# Substitutions in a minibinder against a Bacillales OsmC-like protein

The starting design is a 64-residue minibinder that sets its first helix and second strand against a mostly helical, positively charged surface of an OsmC-like protein from Bacillales. All structures here are predicted, and every statement about binding is computed from their interfaces rather than measured.

Target sequence: MKFSMTEHGFETATQFGTLSISPKDEHGFRPYQLLVSSVAVCSGGVMRKVLQKMRMPAEDIRIEVKEVQRNPDIADRVERIHLHFTIRGAEIEESKMPRVMELTAKNCSMVQSVKDAIDIRETYEVIS

Starting binder: RPRYYVTMTEDEADALISAVIFDEREGEDAAYILDITPDPDAIERVVVVLPNGAEYVVTYRRNQ

Predicted starting complex, target first:
Amino acid sequence: MKFSMTEHGFETATQFGTLSISPKDEHGFRPYQLLVSSVAVCSGGVMRKVLQKMRMPAEDIRIEVKEVQRNPDIADRVERIHLHFTIRGAEIEESKMPRVMELTAKNCSMVQSVKDAIDIRETYEVIS
Amino acid sequence: RPRYYVTMTEDEADALISAVIFDEREGEDAAYILDITPDPDAIERVVVVLPNGAEYVVTYRRNQ
């Protein structure tokens, strides 16, 4: 992966097009948004696999970033991320969901990569 | 179907569960987790089905 400087940030070519990154929202994704997105979709992907392997397949998983806390005293570093998962699946047993959440966090590479620096809170609800 | 009863450490059980979660095979060739029984006394039972149809009832103590 190679990044090139642009007028307002950096970019890299991907097989899915150009990824533009900038501290200015009008010129690309902000770096912290990519950090948060990586944690969110890694968790979502692991949760989908856990549910599938437990024979409770998700028909849909929606992820909302409820909160991102940044510390202005320490370079606006990300210190807390709250992810909320809304899950639909006909076979889902709600009593098993606490263990699904635990397995999801334990097996999510992005959560495990940042857990010593960032407080990751994951909440869920199961819908019809 | 043969069923085997195995006691593991938490680290061994975690590695097995992780291997099942990330197994890319589907259908009859896939591994599955049939049951996870939470235990308030930190003993957990996990029933894993392997591709050959064998069921492993894995028991381990979870650290708190």
């Amino acid at each position: 992966m190679k990044f090139s400087m642009t007028e307002h940030g950096f970019e890299t070519a991907t097989q899915f097009g150009t990824l533009s990154i900038s501290p200015k929202d009008e010129h690309g994704f902000r770096p912290y948004q990519l950090l948060v997105s990586s944690v969110a979709v890694c968790s979502g992907g692991v949760m989908r696999k856990v549910l599938q392997k437990m024979r409770m397949p998700a028909e849909d998983i929606r992820i909302e970033v409820k909160e991102v806390q940044r510390n202005p005293d320490i370079a606006d570093r990300v210190e807390r991320i709250h992810l909320h998962f809304t899950i639909r699946g006909a076979e889902i047993e709600e009593s098993k969901m606490p263990r699904v959440m635990e397995l999801t966090a334990k097996n999510c590479s992005m959560v495990q990569s940042v857990k010593d620096a960032i407080d990751i809170r994951e909440t869920y609800e199961v819908i019809s | 179907r043969p069923r085997y009863y195995v006691t593991m450490t938490e680290d061994e059980a975690d590695a097995l569960i992780s291997a099942v979660i990330f197994d890319e095979r589907e259908g009859e060739d896939a591994a599955y987790i049939l049951d996870i029984t939470p235990d308030p006394d930190a003993i957990e039972r996990v029933v894993v089905v392997l591709p050959n149809g064998a069921e492993y009832v894995v028991t381990y103590r979870r650290n708190q």

On the binder's helix, Glu10 and Asp14 form salt bridges with target Lys106, while Ile17 and Ile21 rest on target Leu103 and Val50. On the second strand, Ile33 makes a backbone-to-backbone hydrogen bond with target Lys53. Binder Glu44, Tyr60 and Arg62 add polar contacts around target Arg99 and Glu102. Below, residues belong to the binder unless marked as the target's.

## Trial 1: Arg17, Ile20 and Val32

Arginine goes in place of Ile17, isoleucine in place of Val20 and valine in place of Tyr32. Ile17 touches target Leu103, and the other two touch target Lys53. Computed binding goes down. Arg17 keeps the leucine contact but lies near target Lys106, which may repel it, and Val32 shifts to target Arg55.

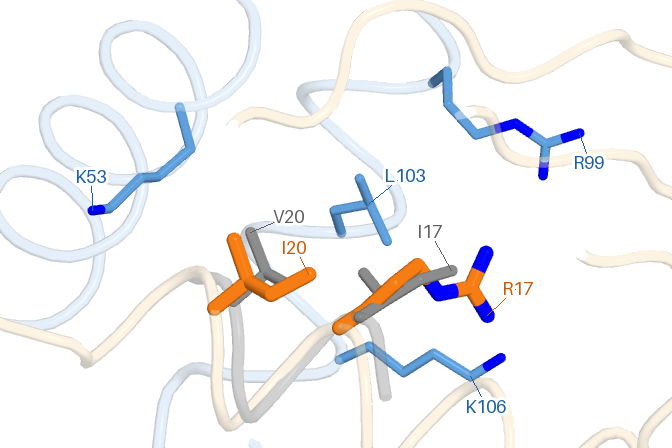
Arginine in place of Ile17 and isoleucine in place of Val20 (old side chains gray, new orange), with target Lys53, Leu103 and Lys106 (blue). Throughout, dashed lines are the polar contacts of just the one model drawn; the text counts only contacts that most of the models share.

## Trial 2: Glu18, Met21 and Asp60

This trial puts glutamate in place of Ser18, methionine in place of Ile21 and aspartate in place of Tyr60. Ser18 and Tyr60 hydrogen-bond to target Asn107 and Arg99, respectively, and Ile21 covers target Val50. The variant is predicted to bind far worse. It has no reliable placement on the target, so contacts cannot explain the loss.

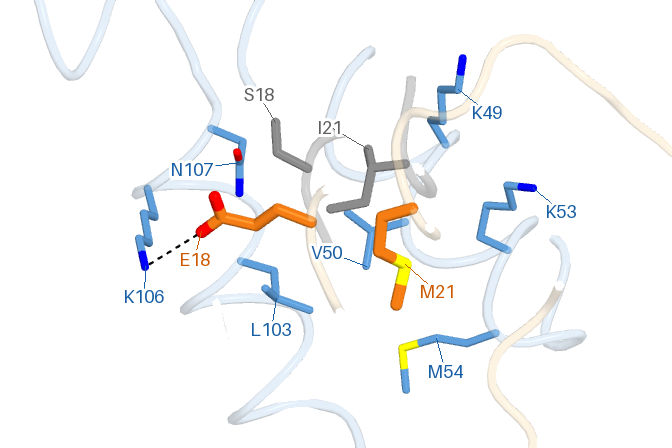
Glutamate in place of Ser18 and methionine in place of Ile21, with target Val50 and Asn107.

## Trial 3: Tyr25 and Ala60

Tyrosine stands in place of Arg25, a loop residue grazing target Lys53, and alanine in place of Tyr60, which reaches target Arg99 from the fourth strand. The result is a poorer predicted binder. Tyr25 stays peripheral, so the likelier cause is the lost Tyr60 hydrogen bond, along with Arg62's lost salt bridge to target Glu102.

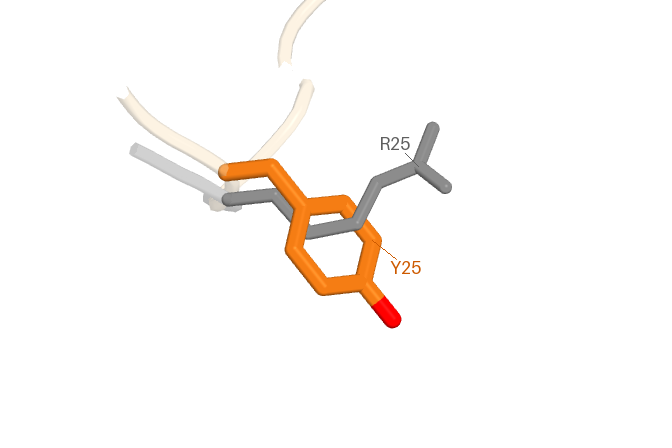
Tyrosine in place of Arg25, with no target residue near enough to draw.

## Trial 4: Glu25 and Val33

The substitutions are glutamate in place of Arg25, at the interface's edge, and valine in place of Ile33, which lies against target Met54. They are expected to reduce affinity. Val33 keeps the strand's contacts, and Glu25 gains a backbone hydrogen bond with target Lys53. The cost may be indirect, as Asp23 releases that lysine and Glu10 releases target Lys106.

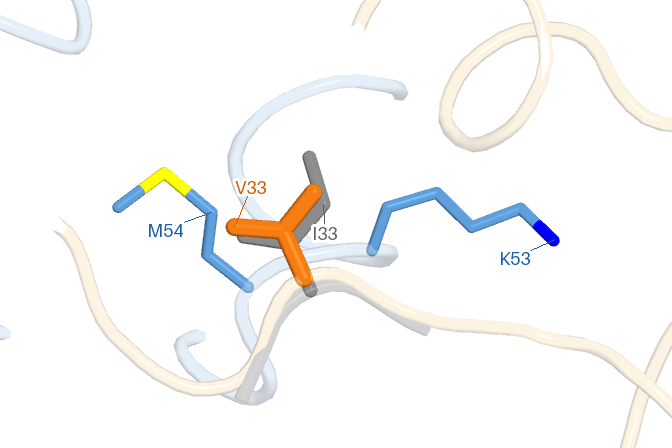
Valine in place of Ile33, with target Lys53 and Met54.

## Trial 5: Asn22, Leu38 and Asp52

Asparagine goes in place of Phe22, leucine in place of Pro38 and aspartate in place of Asn52. Phe22 leans from the helix onto target Val46 and Asn107, while the two loop residues lack stable contacts. The variant is predicted to bind better and becomes the best design so far. Asn22 only brushes target Asn107, and neither new loop residue engages, so the contacts leave the gain unexplained.

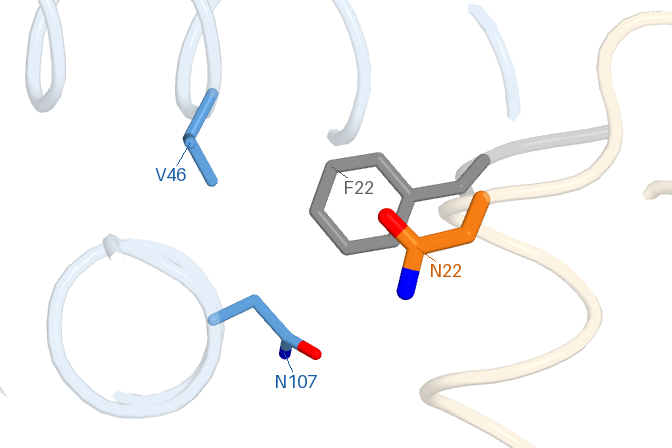
Asparagine in place of Phe22, with target Val46 and Asn107.

## Trial 6: His14, Arg30 and Asn35

Histidine is tried in place of Asp14, arginine in place of Ala30 and asparagine in place of Asp35. The aspartates pair with target Lys106 and Lys96, and loop residue Ala30 skims target Lys53. Computed binding goes down sharply, and no dependable pose emerges. Removing two acids and adding a base probably suits this positive surface poorly.

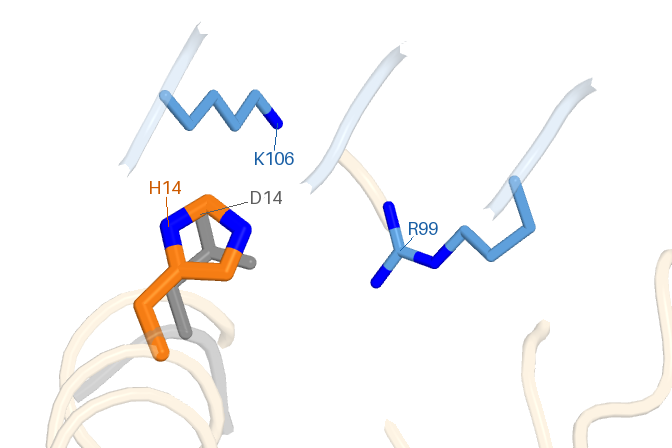
Histidine in place of Asp14, with target Arg99 and Lys106.

## Trial 7: Arg44 and Ala62

Arginine in place of Glu44, on the third strand, accompanies alanine in place of loop residue Arg62. The originals form salt bridges with target Arg99 and Glu102, respectively. This design is predicted to bind worse. Ala62 loses contact, and Arg44 takes over the glutamate pairing, but probably meets repulsion from target Arg99 and Lys106.

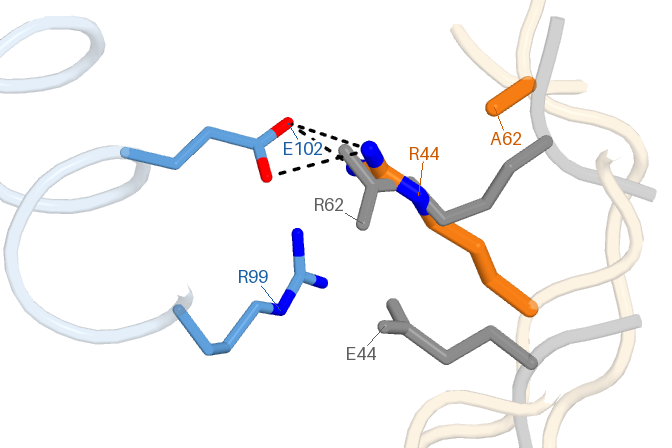
Arginine in place of Glu44 and alanine in place of Arg62, with target Arg99 and Glu102.

## Trial 8: Lys32 and Asp44

Lysine goes in place of Tyr32, which rests on target Lys53, and aspartate in place of Glu44, the partner of target Arg99. The variant is a much poorer predicted binder. Lys32 hardly meets the target, and the shorter Asp44 has no lasting contact. Asp35 and Arg62 also lose their salt bridges, suggesting a wider loosening.

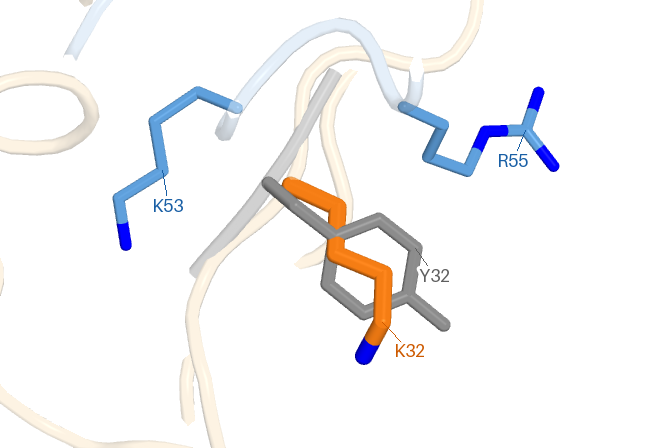
Lysine in place of Tyr32, with target Lys53 and Arg55.

## Trial 9: Glu14 and Trp20

The helix receives glutamate in place of Asp14, which pairs with target Lys106, and tryptophan in place of Val20, now only grazing target Lys53. Computed binding goes down steeply. Glu14 bridges both target Arg99 and Lys106, while Trp20 adds little contact. Asp23's salt bridge and Ala31's hydrogen bond to target Lys53 disappear, perhaps because the bulky ring disturbs their loop.

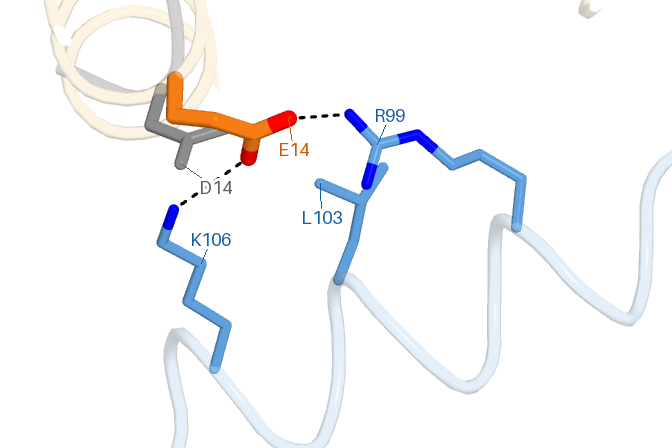
Glutamate in place of Asp14, with target Arg99, Leu103 and Lys106.

## Trial 10: Leu14, Gly25 and Ile48

Leucine stands in place of Asp14, glycine in place of Arg25 and isoleucine in place of third-strand Val48. Of these, only Asp14 has a firm contact, with target Lys106. The combination is expected to reduce affinity. Leu14 lies against that lysine but cannot offset its charge, a plausible cause, while the other two positions remain largely unengaged.

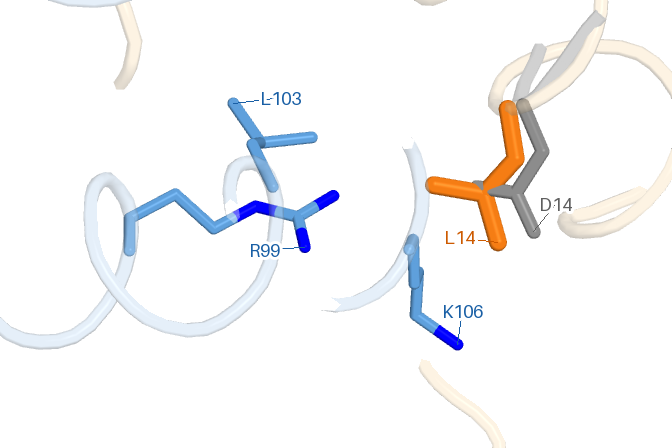
Leucine in place of Asp14, with target Arg99, Leu103 and Lys106.

## Trial 11: Tyr18, His22 and Tyr34

This trial puts tyrosine in place of both Ser18 and Leu34, and histidine in place of Asn22. Ser18 hydrogen-bonds to target Asn107, which Asn22 brushes, and Leu34 rests on target Arg55. The design is predicted to bind much worse. Tyr18 trades the hydrogen bond for packing, His22 and Tyr34 make only glancing contact, and Ile17 leaves target Leu103. The larger side chains may prevent close seating.

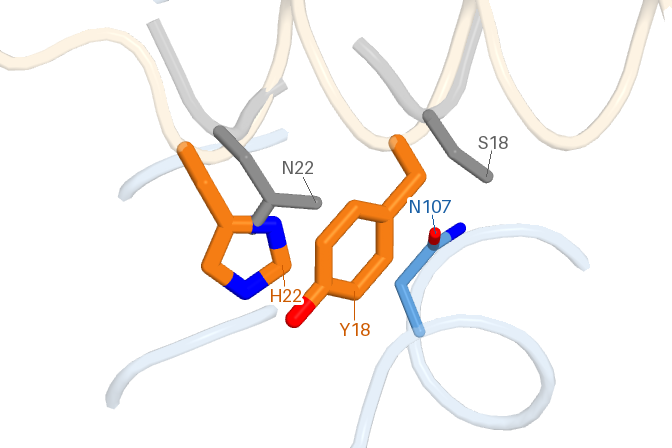
Tyrosine in place of Ser18 and histidine in place of Asn22, with target Asn107.

## Trial 12: Ile34, Val36 and Asp44

Isoleucine goes in place of Leu34, valine in place of Ile36 and aspartate in place of Glu44. Leu34 touches target Arg55, second-strand Ile36 contacts target Met54, Lys96 and Arg99, and Glu44 pairs with target Arg99. Computed binding goes down. Ile34 holds its contact, but Val36 retains only target Arg99, and Asp44 keeps its bridge while approaching target Glu102. Lost packing and repulsion may both contribute.

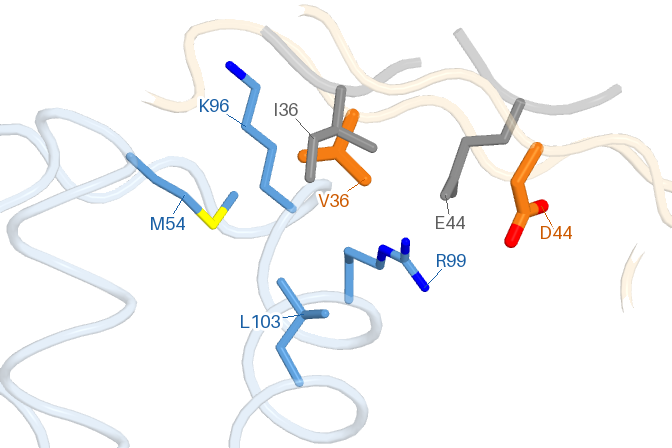
Valine in place of Ile36 and aspartate in place of Glu44, with target Met54, Lys96 and Arg99.

## Trial 13: Phe22 and Lys60

Phenylalanine returns in place of Asn22, which skims target Asn107, with lysine in place of Tyr60, the hydrogen-bond partner of target Arg99. The result is a poorer predicted binder. Phe22 covers target Val46, Lys49 and Asn107, but Lys60 loses the hydrogen bond and sits near target Lys106. Losing the tyrosine is a plausible cause, as in trial 3, though phenylalanine may contribute.

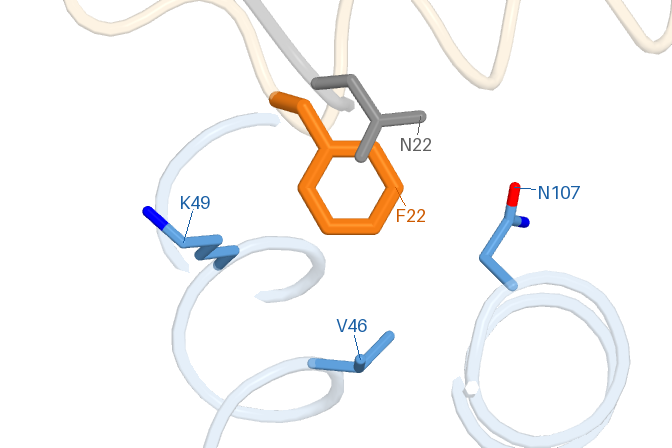
Phenylalanine in place of Asn22, with target Val46, Lys49 and Asn107.

## Trial 14: Val17, Val34 and Glu36

Valine stands in place of both Ile17 and Leu34, and glutamate in place of Ile36. The originals lie against target Leu103, Arg55, and Met54 with Arg99, respectively. The variant is predicted to bind worse. Val17 keeps its contact, but Val34 leaves target Arg55 and Glu36 finds no stable partner. Position 36 appears to need nonpolar bulk despite the positive charges nearby.

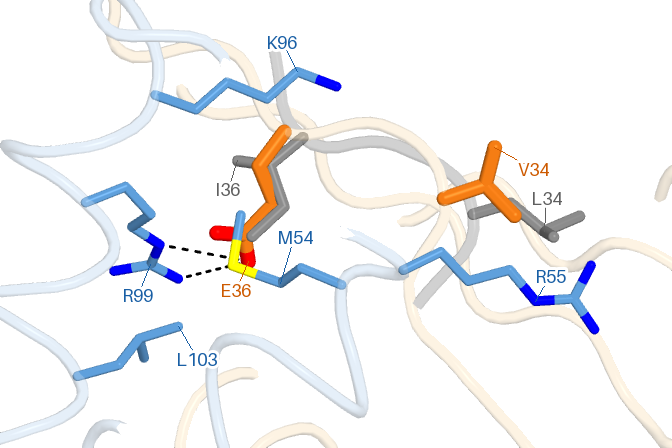
Valine in place of Leu34 and glutamate in place of Ile36, with target Met54, Arg55, Lys96 and Arg99.

## Trial 15: Leu17, Asn18 and Phe21

The helix takes leucine in place of Ile17, asparagine in place of Ser18 and phenylalanine in place of Ile21. Together the originals contact target Val50, Leu103 and Asn107. These substitutions are expected to reduce affinity. Phe21 reaches more of the target and Asn18 keeps the hydrogen bond, but Leu17 scarcely touches target Leu103 and Asp23 loses its salt bridge. Fit may matter more here than breadth of contact.

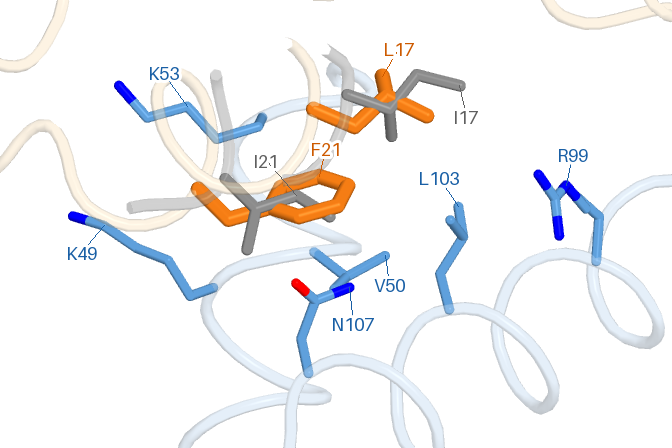
Leucine in place of Ile17 and phenylalanine in place of Ile21, with target Val50, Lys53, Leu103 and Asn107.

## Trial 16: Ile24, Ile32 and Leu44

Isoleucine goes in place of both Glu24 and Tyr32, and leucine in place of Glu44. Loop residue Glu24 grazes target Lys49, while Tyr32 and Glu44 engage target Lys53 and Arg99. Computed binding goes down. Ile24 and Leu44 lack lasting contacts, Ile32 moves to target Arg55, and Asp35 releases target Lys96. Weaker charge complementarity is one likely reason.

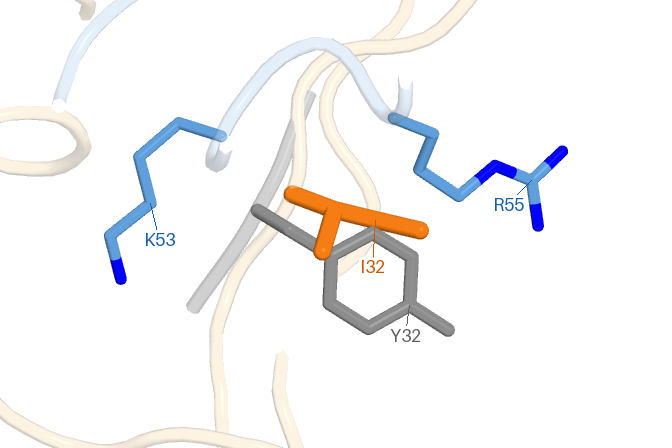
Isoleucine in place of Tyr32, with target Lys53 and Arg55.

## Trial 17: Pro38 and Val51

Proline returns in place of loop residue Leu38, with valine in place of third-strand Pro51. Neither outgoing residue contacts the target consistently. The variant is predicted to bind far better and becomes the best design so far. Pro38 and Ile36 settle against target Lys96, Thr37 gains a backbone hydrogen bond with target Arg99, and Glu10 regains target Lys106, although Glu44 loses its bridge. Proline may stiffen the loop usefully, but it made no stable contact in the starting design, so Val51 may help from outside the interface.

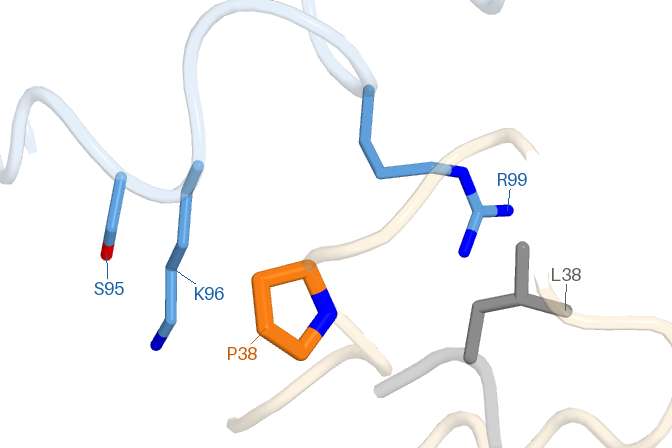
Proline in place of Leu38, with the old binder overlaid on the new pose beside target Ser95, Lys96 and Arg99.

## Trial 18: Ser10 and Ser23

Serine goes in place of both Glu10 and loop residue Asp23, which form salt bridges with target Lys106 and Lys53. The result is a much poorer predicted binder. Ser10 has no stable contact, and Ser23 keeps only a backbone hydrogen bond with target Lys49. The lost charge pairs probably explain the drop, though their effects cannot be separated.

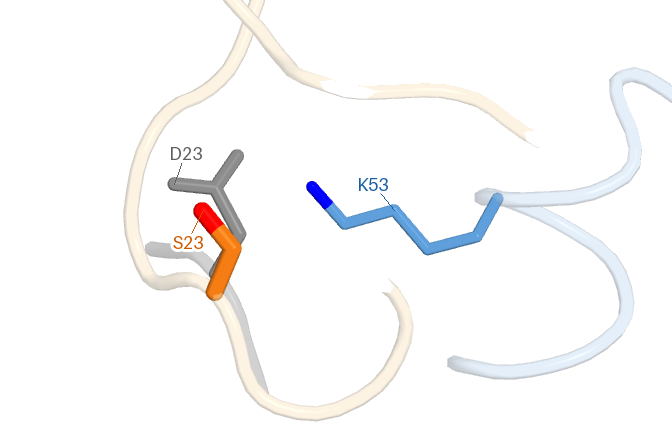
Serine in place of Asp23, with target Lys53.

## Final design: Asn22, Val51 and Asp52

The best design overall comes from trial 17 and is predicted to bind far better than the start. It carries asparagine in place of Phe22, valine in place of Pro51 and aspartate in place of Asn52. None makes a firm target contact, which suggests that any benefit is indirect.

Final binder: RPRYYVTMTEDEADALISAVINDEREGEDAAYILDITPDPDAIERVVVVLVDGAEYVVTYRRNQ

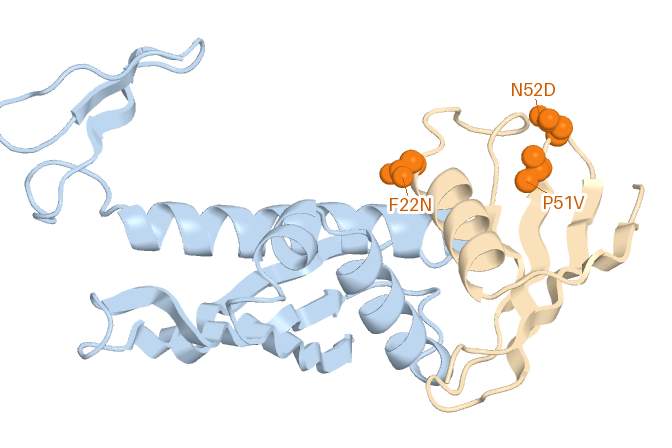
The final complex, with the target pale blue, the binder pale orange and side chains that differ from the start as orange spheres.

## What the predictions favor

Every trial combines substitutions, so preferences at single positions are inferences. The predictions favor acids facing the target's lysines: Glu10 and Asp14 at target Lys106, Asp23 at target Lys53, and Asp35 at target Lys96. On the helix, they favor isoleucines at 17 and 21 against target Leu103 and Val50, with a small hydrogen-bonding residue at 18 for target Asn107.

Along the second strand, they favor aromatic Tyr32 and full-sized aliphatic residues at 33, 34 and 36, supporting the backbone pairing with target Lys53. Thr37, Pro38 and Pro40 extend the modelled interface over target Lys96, Pro98 and Arg99, while Tyr60 hydrogen-bonds to target Arg99 and Arg45 pairs with target Glu102.

The changes to avoid, on these predictions, are removing the lysine-facing acids or Tyr60, adding positive charge near target Lys106, shortening the second strand's nonpolar side chains, and crowding the helix face with large aromatic rings.